A binder for this META domain-containing protein from Alphaproteobacteria faces a mixed chemical problem. Aromatic and aliphatic side chains lie on the target's strands, with charged residues and backbone groups close by, so covering the nonpolar surface risks depriving polar atoms of water. The binder is a nanobody, and all structures and binding outcomes here are computed, with none measured.

Target: MQEGEWKVVSLGGQNVVTGSPATLLFSEDGQVSGNASCNRLVASYTVRGSEISITPGGTTMMMCPPELMEQEQKMMGLLQAVDTYRIDESGALVLGREAGKQIIARR

Starting nanobody: EVQLVESGGGLVQPGGSLRLSCAASGGTDTLVHVGWFRQAPGKEREFVAAIDLLIGKRAYADSVKGRFTISADNSKNTAYLQMNSLKPEDTAVYYCAKLIDDEPADWGQGTLVTVSS

In silico complex, binder last:
Amino acid sequence: MQEGEWKVVSLGGQNVVTGSPATLLFSEDGQVSGNASCNRLVASYTVRGSEISITPGGTTMMMCPPELMEQEQKMMGLLQAVDTYRIDESGALVLGREAGKQIIARR
Amino acid sequence: EVQLVESGGGLVQPGGSLRLSCAASGGTDTLVHVGWFRQAPGKEREFVAAIDLLIGKRAYADSVKGRFTISADNSKNTAYLQMNSLKPEDTAVYYCAKLIDDEPADWGQGTLVTVSS
Repeated sequence: MQEGEWKVVSLGGQNVVTGSPATLLFSEDGQVSGNASCNRLVASYTVRGSEISITPGGTTMMMCPPELMEQEQKMMGLLQAVDTYRIDESGALVLGREAGKQIIARR
Repeated sequence: EVQLVESGGGLVQPGGSLRLSCAASGGTDTLVHVGWFRQAPGKEREFVAAIDLLIGKRAYADSVKGRFTISADNSKNTAYLQMNSLKPEDTAVYYCAKLIDDEPADWGQGTLVTVSS
């Protein structure tokens, strides 16, 4: 796992599927990239204090097993909806305010 | 509102080491983007080091690269500055600050570091 890369562990209060490839990498130039559970994603982001806004740019067009495709749809929806971020006491990245609408990732 | 408290300063001989702490409390925000700055007598406050936990990047002023290391312990909501191979030129009051859009905010009170024989 790359030094800055976040491994997604929970989406909307549910653990990711076993063996999930979902990741996020935030870059200095305002882009976030990674694996959206099946396809590679690119998006733009802005931050101000604890506020974050993510605007999806696109994904590749691969087919994966249904559980990964369903997880990807959920992950992409949450990404564009999150409005805050924090790093909690365990070191996890928590995107979003509401527990049922969060993305949680670890390094 | 975040309250920042620096500690760990003191008197040290050239070539020695110190570790400064920047403890954050209050509010719901944890330290994600934190900087260390310093101000020597008669000089302007200058950048020393910063850490951005979201992107996983550390930055250092040229004068301290290779000697100072910034880190964080999220379980204690604390950032650290490990200062090795200290020189008399490192003598200053050291401040930590939360960084918002790469600009310092929510300054701590400072901790004095004196490097002399």

Numbering is sequential along each chain, without an antibody scheme. At the start, the binder's CDR1 lies against target Y85 and I87, CDR2 reaches W6, F26, L93 and their charged neighbours, and CDR3 meets R48. Framework residues N74 and S75 touch target E89. Each step modifies the incumbent, the best design so far. Substitutions always belong to the binder.

## Step 1: L53W and I55V

Predicted binding after L53W and I55V is far weaker. In the incumbent's CDR2, the L53 backbone hydrogen-bonds to target R107, while I55 rests on target F26 and E28. The variant has no reliable pose. Added bulk at 53 or lost packing at 55 could be responsible.

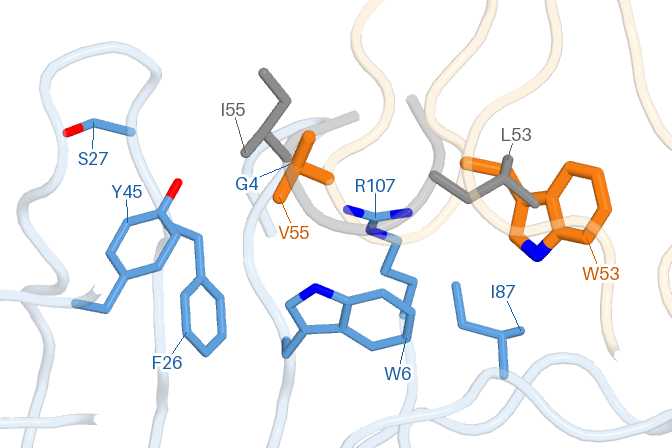
L53W and I55V are overlaid on the earlier pose near target W6, F26 and R107, with old side chains gray, new ones orange and target residues blue. In every panel, a dashed line is a polar contact in that particular model; only those that persist from model to model count as bonds in the text.

## Step 2: D29Y, R58H, I100N and D101L

In the models, D29Y, R58H, I100N and D101L appear to compromise binding severely. The binder's D29 has no steady partner, but R58 pairs with target E3, and I100 and D101 engage target R48 through packing and a salt bridge. Removing those charges together may explain why no dependable complex emerges.

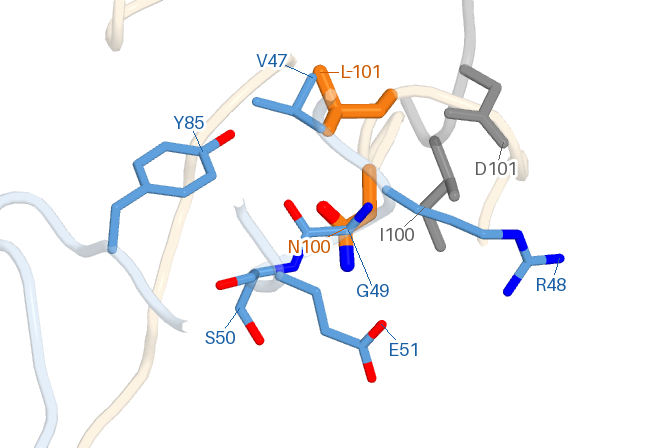
I100N and D101L are overlaid on the earlier pose near target V47, R48 and G49.

## Step 3: T30F, V32W, L53W and D101Y

With T30F, V32W, L53W and D101Y in place, the binder is predicted to underperform the incumbent badly. In CDR1, T30 hydrogen-bonds to the backbone of target I87, and V32 sits against target Y85 and I87. The variant's placement is uncertain. Aromatic rings may crowd the site, and tyrosine also gives up the charge pairing with target R48.

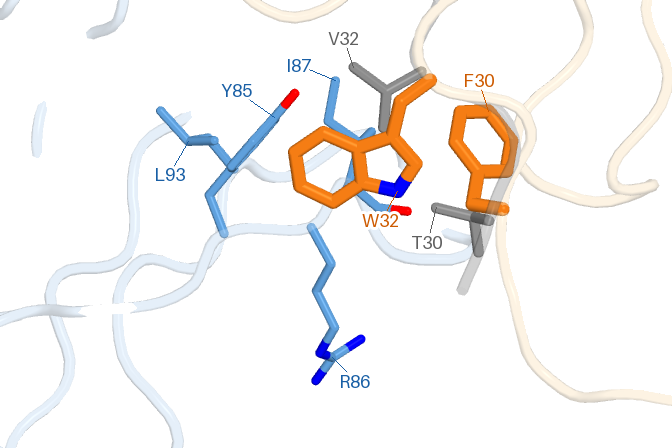
T30F and V32W are overlaid on the earlier pose beside target Y85, R86 and I87.

## Step 4: L53E and L54E

Here is the prediction for L53E and L54E: binding is sharply down. The binder's L54 nestles among target F26, Y85 and L93, while its backbone hydrogen-bonds to W6 and R107. No credible pose remains. Burying a carboxylate among nonpolar groups is costly, a plausible cause, although L53E may contribute.

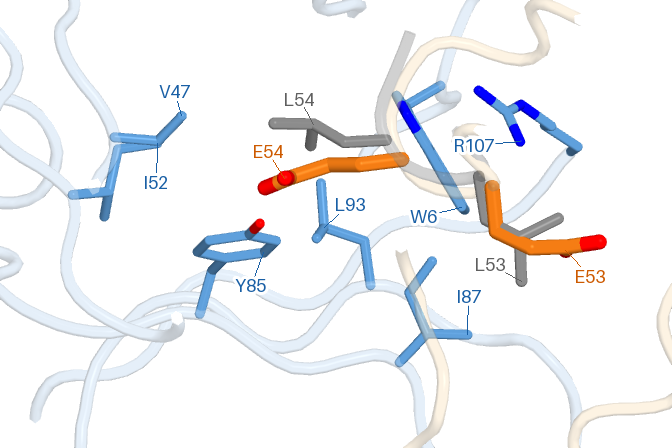
L53E and L54E are overlaid on the earlier pose near target W6, Y85, L93 and R107.

## Step 5: D29L, T30P, L53I and G56D

Computed scoring of D29L, T30P, L53I and G56D places the variant far below the incumbent. Proline cannot donate the hydrogen bond that T30 gives target I87. Aspartate adds charge where G56 skims target E3, G4 and R107. Without a settled pose, these remain possibilities.

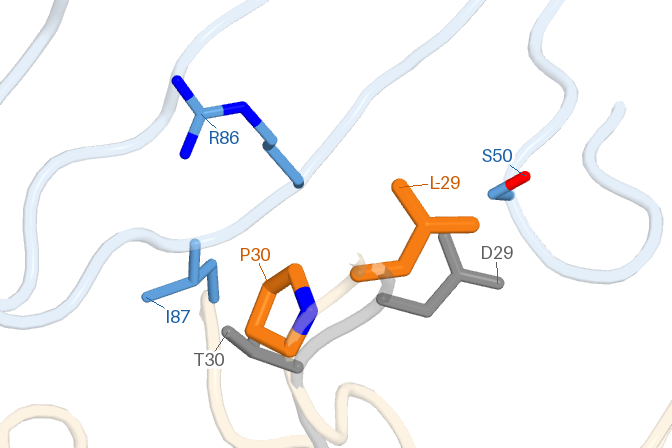
D29L and T30P are overlaid on the earlier pose near target S50, R86 and I87.

## Step 6: L54A and G56P

Binding after L54A and G56P is predicted to be much weaker. Alanine removes most of the side chain lying against target F26, Y85 and L93, and proline restricts a flexible position in CDR2. Either could account for the absence of a trustworthy pose.

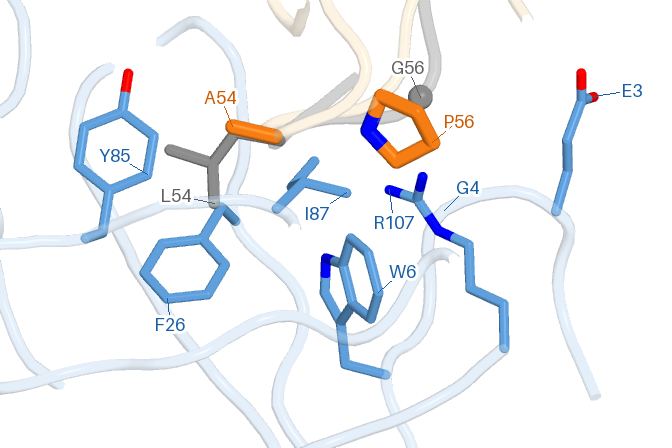
L54A and G56P are overlaid on the earlier pose near target W6, F26, Y85 and R107.

## Step 7: T28D

In the models, T28D appears to be about neutral. Neither threonine nor aspartate at this CDR1 position keeps a steady contact with the target, so the new charge presumably faces water. The incumbent stays.

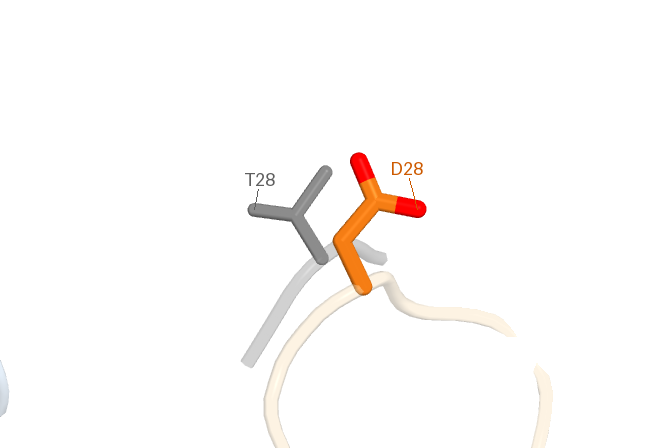
T28D is shown with no target residue close enough to draw.

## Step 8: D101N

With D101N in place, the binder is predicted to underperform the incumbent. Asparagine has nearly the shape of aspartate but lacks the charge that pairs with target R48, and the pose becomes uncertain. The salt bridge seems useful in this particular sequence background.

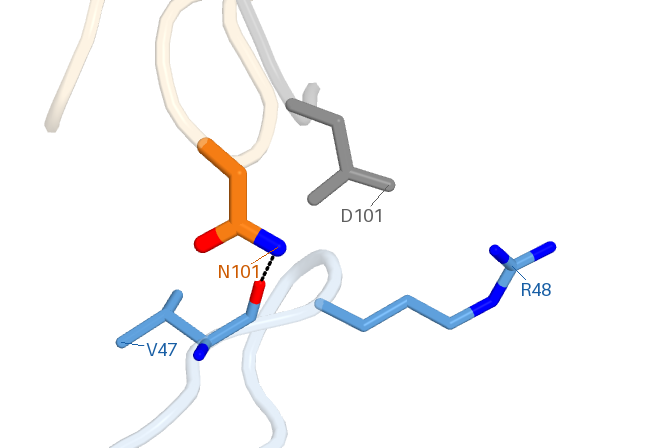
D101N is shown beside target V47 and R48.

## Step 9: L54W

Here is the prediction for L54W: binding is steeply down. Leucine fits against target F26, Y85 and L93, whereas tryptophan yields no convincing complex. This isolated substitution suggests that nonpolar character is insufficient, since the side chain must also fit the space.

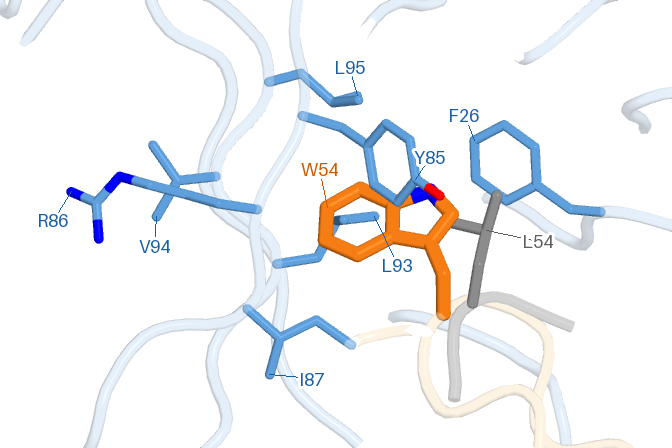
L54W is overlaid on the earlier pose among target F26, Y85, I87 and L93.

## Step 10: T30Y

Computed scoring of T30Y places it roughly level with the incumbent. Tyrosine gives up threonine's hydrogen bond and only grazes target I87, while the binder's I55 gains packing against target S27. These changes may offset each other. The starting design remains the incumbent.

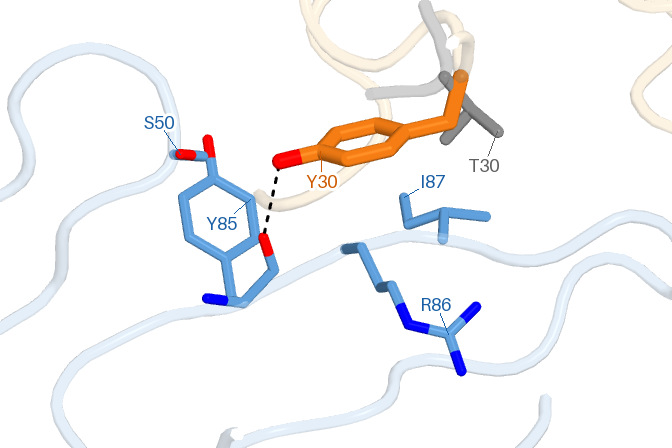
T30Y is shown near target Y85, R86 and I87.

## Step 11: L53Q

Predicted binding after L53Q is stronger. The backbone hydrogen bond to target R107 survives, and glutamine adds packing against target I87. Its unbranched stem can plausibly lie on the isoleucine while its amide stays hydrated. L53Q is carried forward.

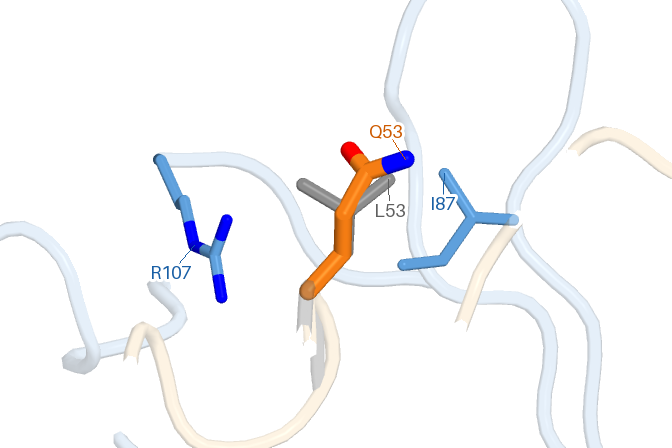
L53Q is shown with target I87 and R107.

## Step 12: V32A, Q53K, L54G and I55V

In the models, V32A, Q53K, L54G and I55V appear to compromise binding heavily. The substitutions at 32, 54 and 55 trim side chains covering target F26, Y85, I87 and L93, while lysine brings positive charge near target R107. The pose is unresolved. Lost nonpolar coverage is a reasonable, though unseparated, explanation.

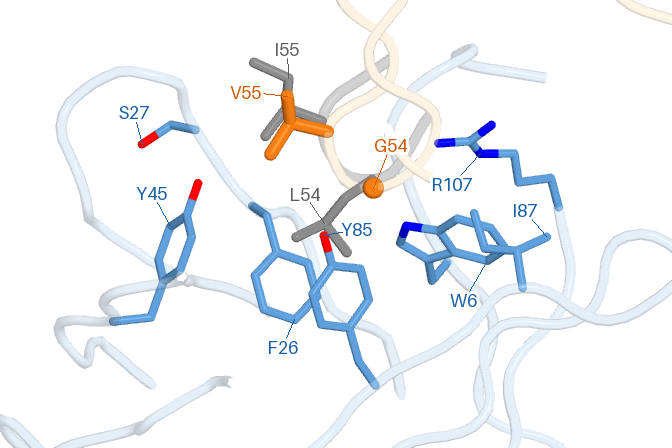
L54G and I55V are overlaid on the earlier pose near target W6, F26 and Y85.

## Step 13: T30Q, D52N, D101N and D102N

With T30Q, D52N, D101N and D102N in place, the binder is predicted to outperform the incumbent. Its Q30 rests on target I87 without threonine's hydrogen bond. N101 gives up the salt bridge to target R48 and just brushes V47, while positions 52 and 102 have no steady partners before or after.

The contacts do not explain the gain. Less negative charge might suit an acidic target, but no substitution can take sole credit. All four are carried forward, including D101N, which was unfavorable alone in step 8: a substitution's effect can depend on its background.

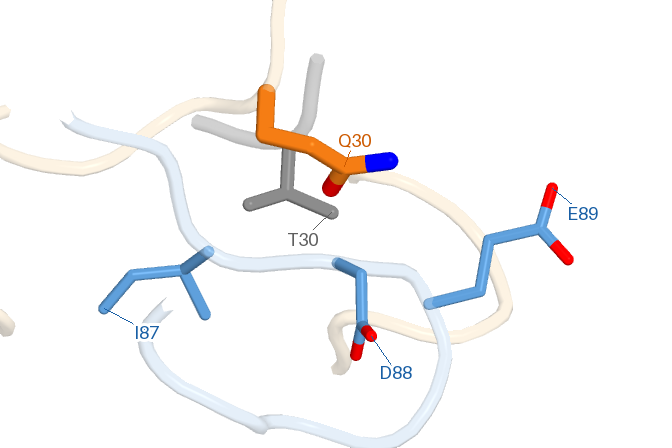
T30Q is shown beside target I87, D88 and E89.

## Step 14: Q30P, L54M, K57A and N101S

Here is the prediction for Q30P, L54M, K57A and N101S: binding is far down. Proline replaces the glutamine against target I87, methionine reshapes the contact with target F26, Y85 and L93, and alanine removes the salt bridge to target E28. No firm pose is available to distinguish these effects.

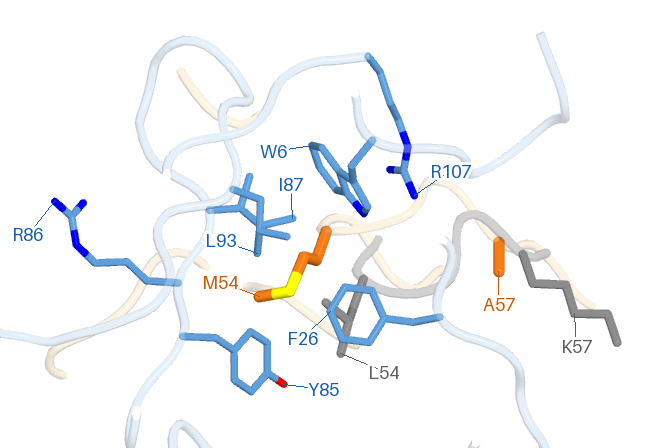
L54M and K57A are overlaid on the earlier pose near target F26, Y85 and L93.

## Step 15: L54P, G56R, K57R and N101S

Computed scoring of L54P, G56R, K57R and N101S places the variant far beneath the incumbent, with no dependable pose. Proline lacks a backbone NH and may disturb the hydrogen bonds from position 54 to target W6 and R107. Arginine at 56 also adds bulk and like charge near target R107.

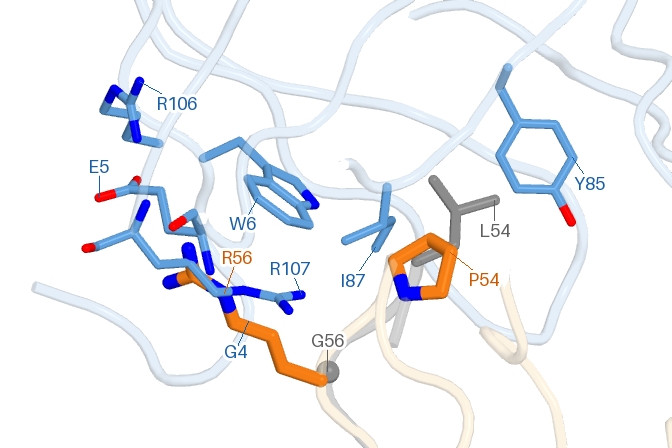
L54P and G56R are overlaid on the earlier pose near target G4, W6 and R107.

## Step 16: T28D and D29G

Binding after T28D and D29G is predicted to be stronger. Previously without steady partners, the binder's D28 and G29 now lightly touch target R86 and I87, respectively. The larger change is next door: Q30 gains a backbone-to-backbone hydrogen bond with target I87, hydrogen-bonds to the backbone of E89 and packs against that residue.

Glycine may let CDR1 settle closer. T28D was about neutral earlier, which hints at D29G, but that test used another background. Both substitutions are carried forward.

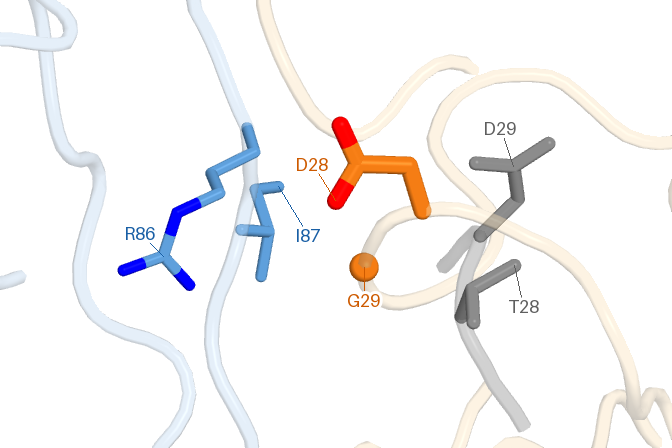
T28D and D29G are shown beside target R86 and I87.

## Step 17: Q30N

In the models, Q30N appears to compromise binding. Asparagine keeps the backbone pairing with target I87 but loses the packing along I87, D88 and E89 and the hydrogen bond to the E89 backbone. The amide is the same and the chain one carbon shorter, so reach probably matters in this loop arrangement.

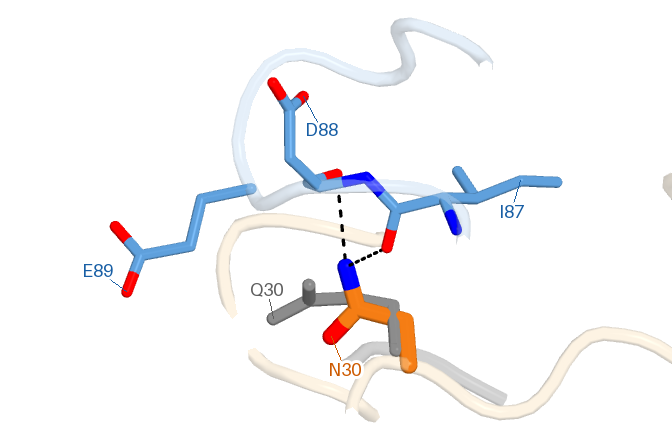
Q30N is shown with target I87, D88 and E89.

## Step 18: Q53Y and G56F

With Q53Y and G56F in place, the binder is predicted to fall far short of the incumbent. Its F56 gains packing on target G4 and R107, but Y53 loses its hold on I87 and R107, only grazing W6 and R107. Hydrogen bonds also vanish from binder L54 to target R107, and from binder Q30 and S75 to target E89. The rings seem to buy local contact by displacing the wider interface.

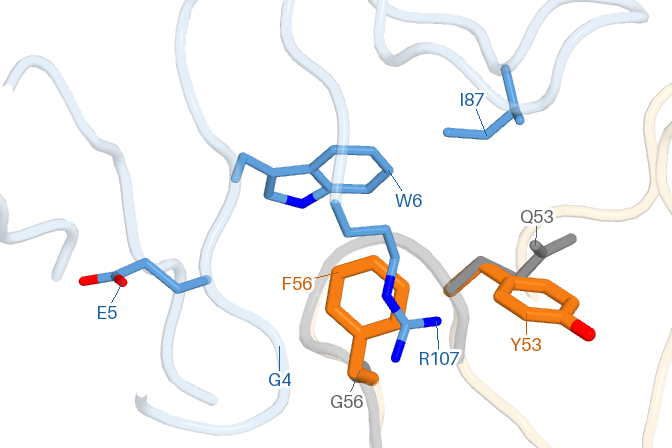
Q53Y and G56F are shown near target G4, W6, I87 and R107.

## Step 19: V32R, L54G, G56F and K57R

Here is the prediction for V32R, L54G, G56F and K57R: binding is greatly down. Arginine at 32 brings charge against target Y85 and I87, glycine vacates the space beside target F26 and L93, and phenylalanine enlarges position 56. Arginine at 57 could still pair with target E28, but no reliable pose shows whether it does.

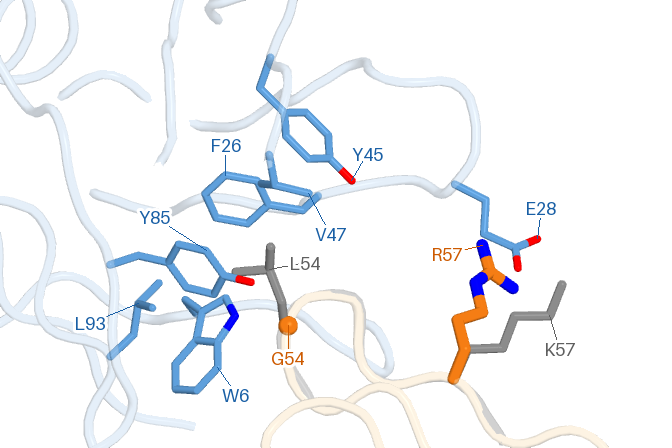
L54G and K57R are overlaid on the earlier pose near target F26, E28, Y85 and L93.

## What this target wants

The best design comes from step 16 and carries T28D, D29G, T30Q, D52N, L53Q, D101N and D102N. Its predicted binding is far better than the start's, and its interface is modelled with confidence.

Final nanobody: EVQLVESGGGLVQPGGSLRLSCAASGGDGQLVHVGWFRQAPGKEREFVAAINQLIGKRAYADSVKGRFTISADNSKNTAYLQMNSLKPEDTAVYYCAKLINNEPADWGQGTLVTVSS

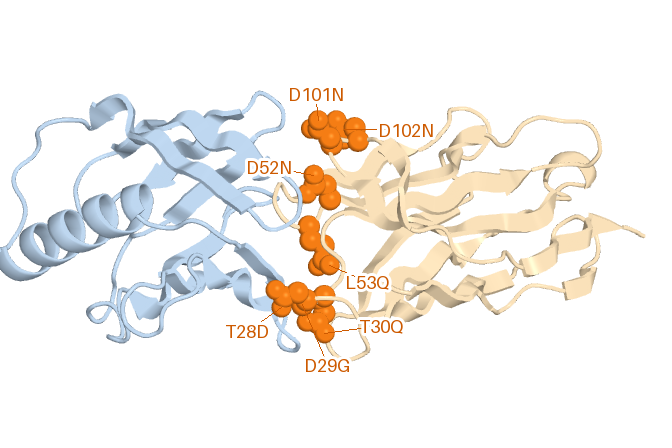
The final complex shows the target in pale blue and the binder in pale orange, with side chains that differ from the start as orange spheres.

The predictions favor an interface carried by CDR1 and CDR2, with modest aliphatic side chains on the nonpolar patch. The binder's L54 fits against target F26, Y85 and L93 while its backbone bonds to W6 and R107. Its V32 covers target Y85 and I87, and I55 covers target F26 through E28. Every variant altering position 54 fares far worse, although only tryptophan is tested alone.

Around that patch, the models favor long, neutral polar side chains: glutamine at binder position 53 against target I87, and glutamine at 30, preceded by D28 and G29, reaching the E89 backbone. The binder's K57 supplies a positive partner for target E28, while framework N74 and S75 meet target G91 and E89. The CDR3 salt bridge to target R48 is dispensable in the final background.

The predictions argue against enlarging L54 to tryptophan or shortening Q30 to asparagine. More tentatively, because the evidence comes from combined substitutions, they discourage charge or lost bulk on the nonpolar patch, proline in the contacting loops, aromatic rings at 53, and replacement of G56.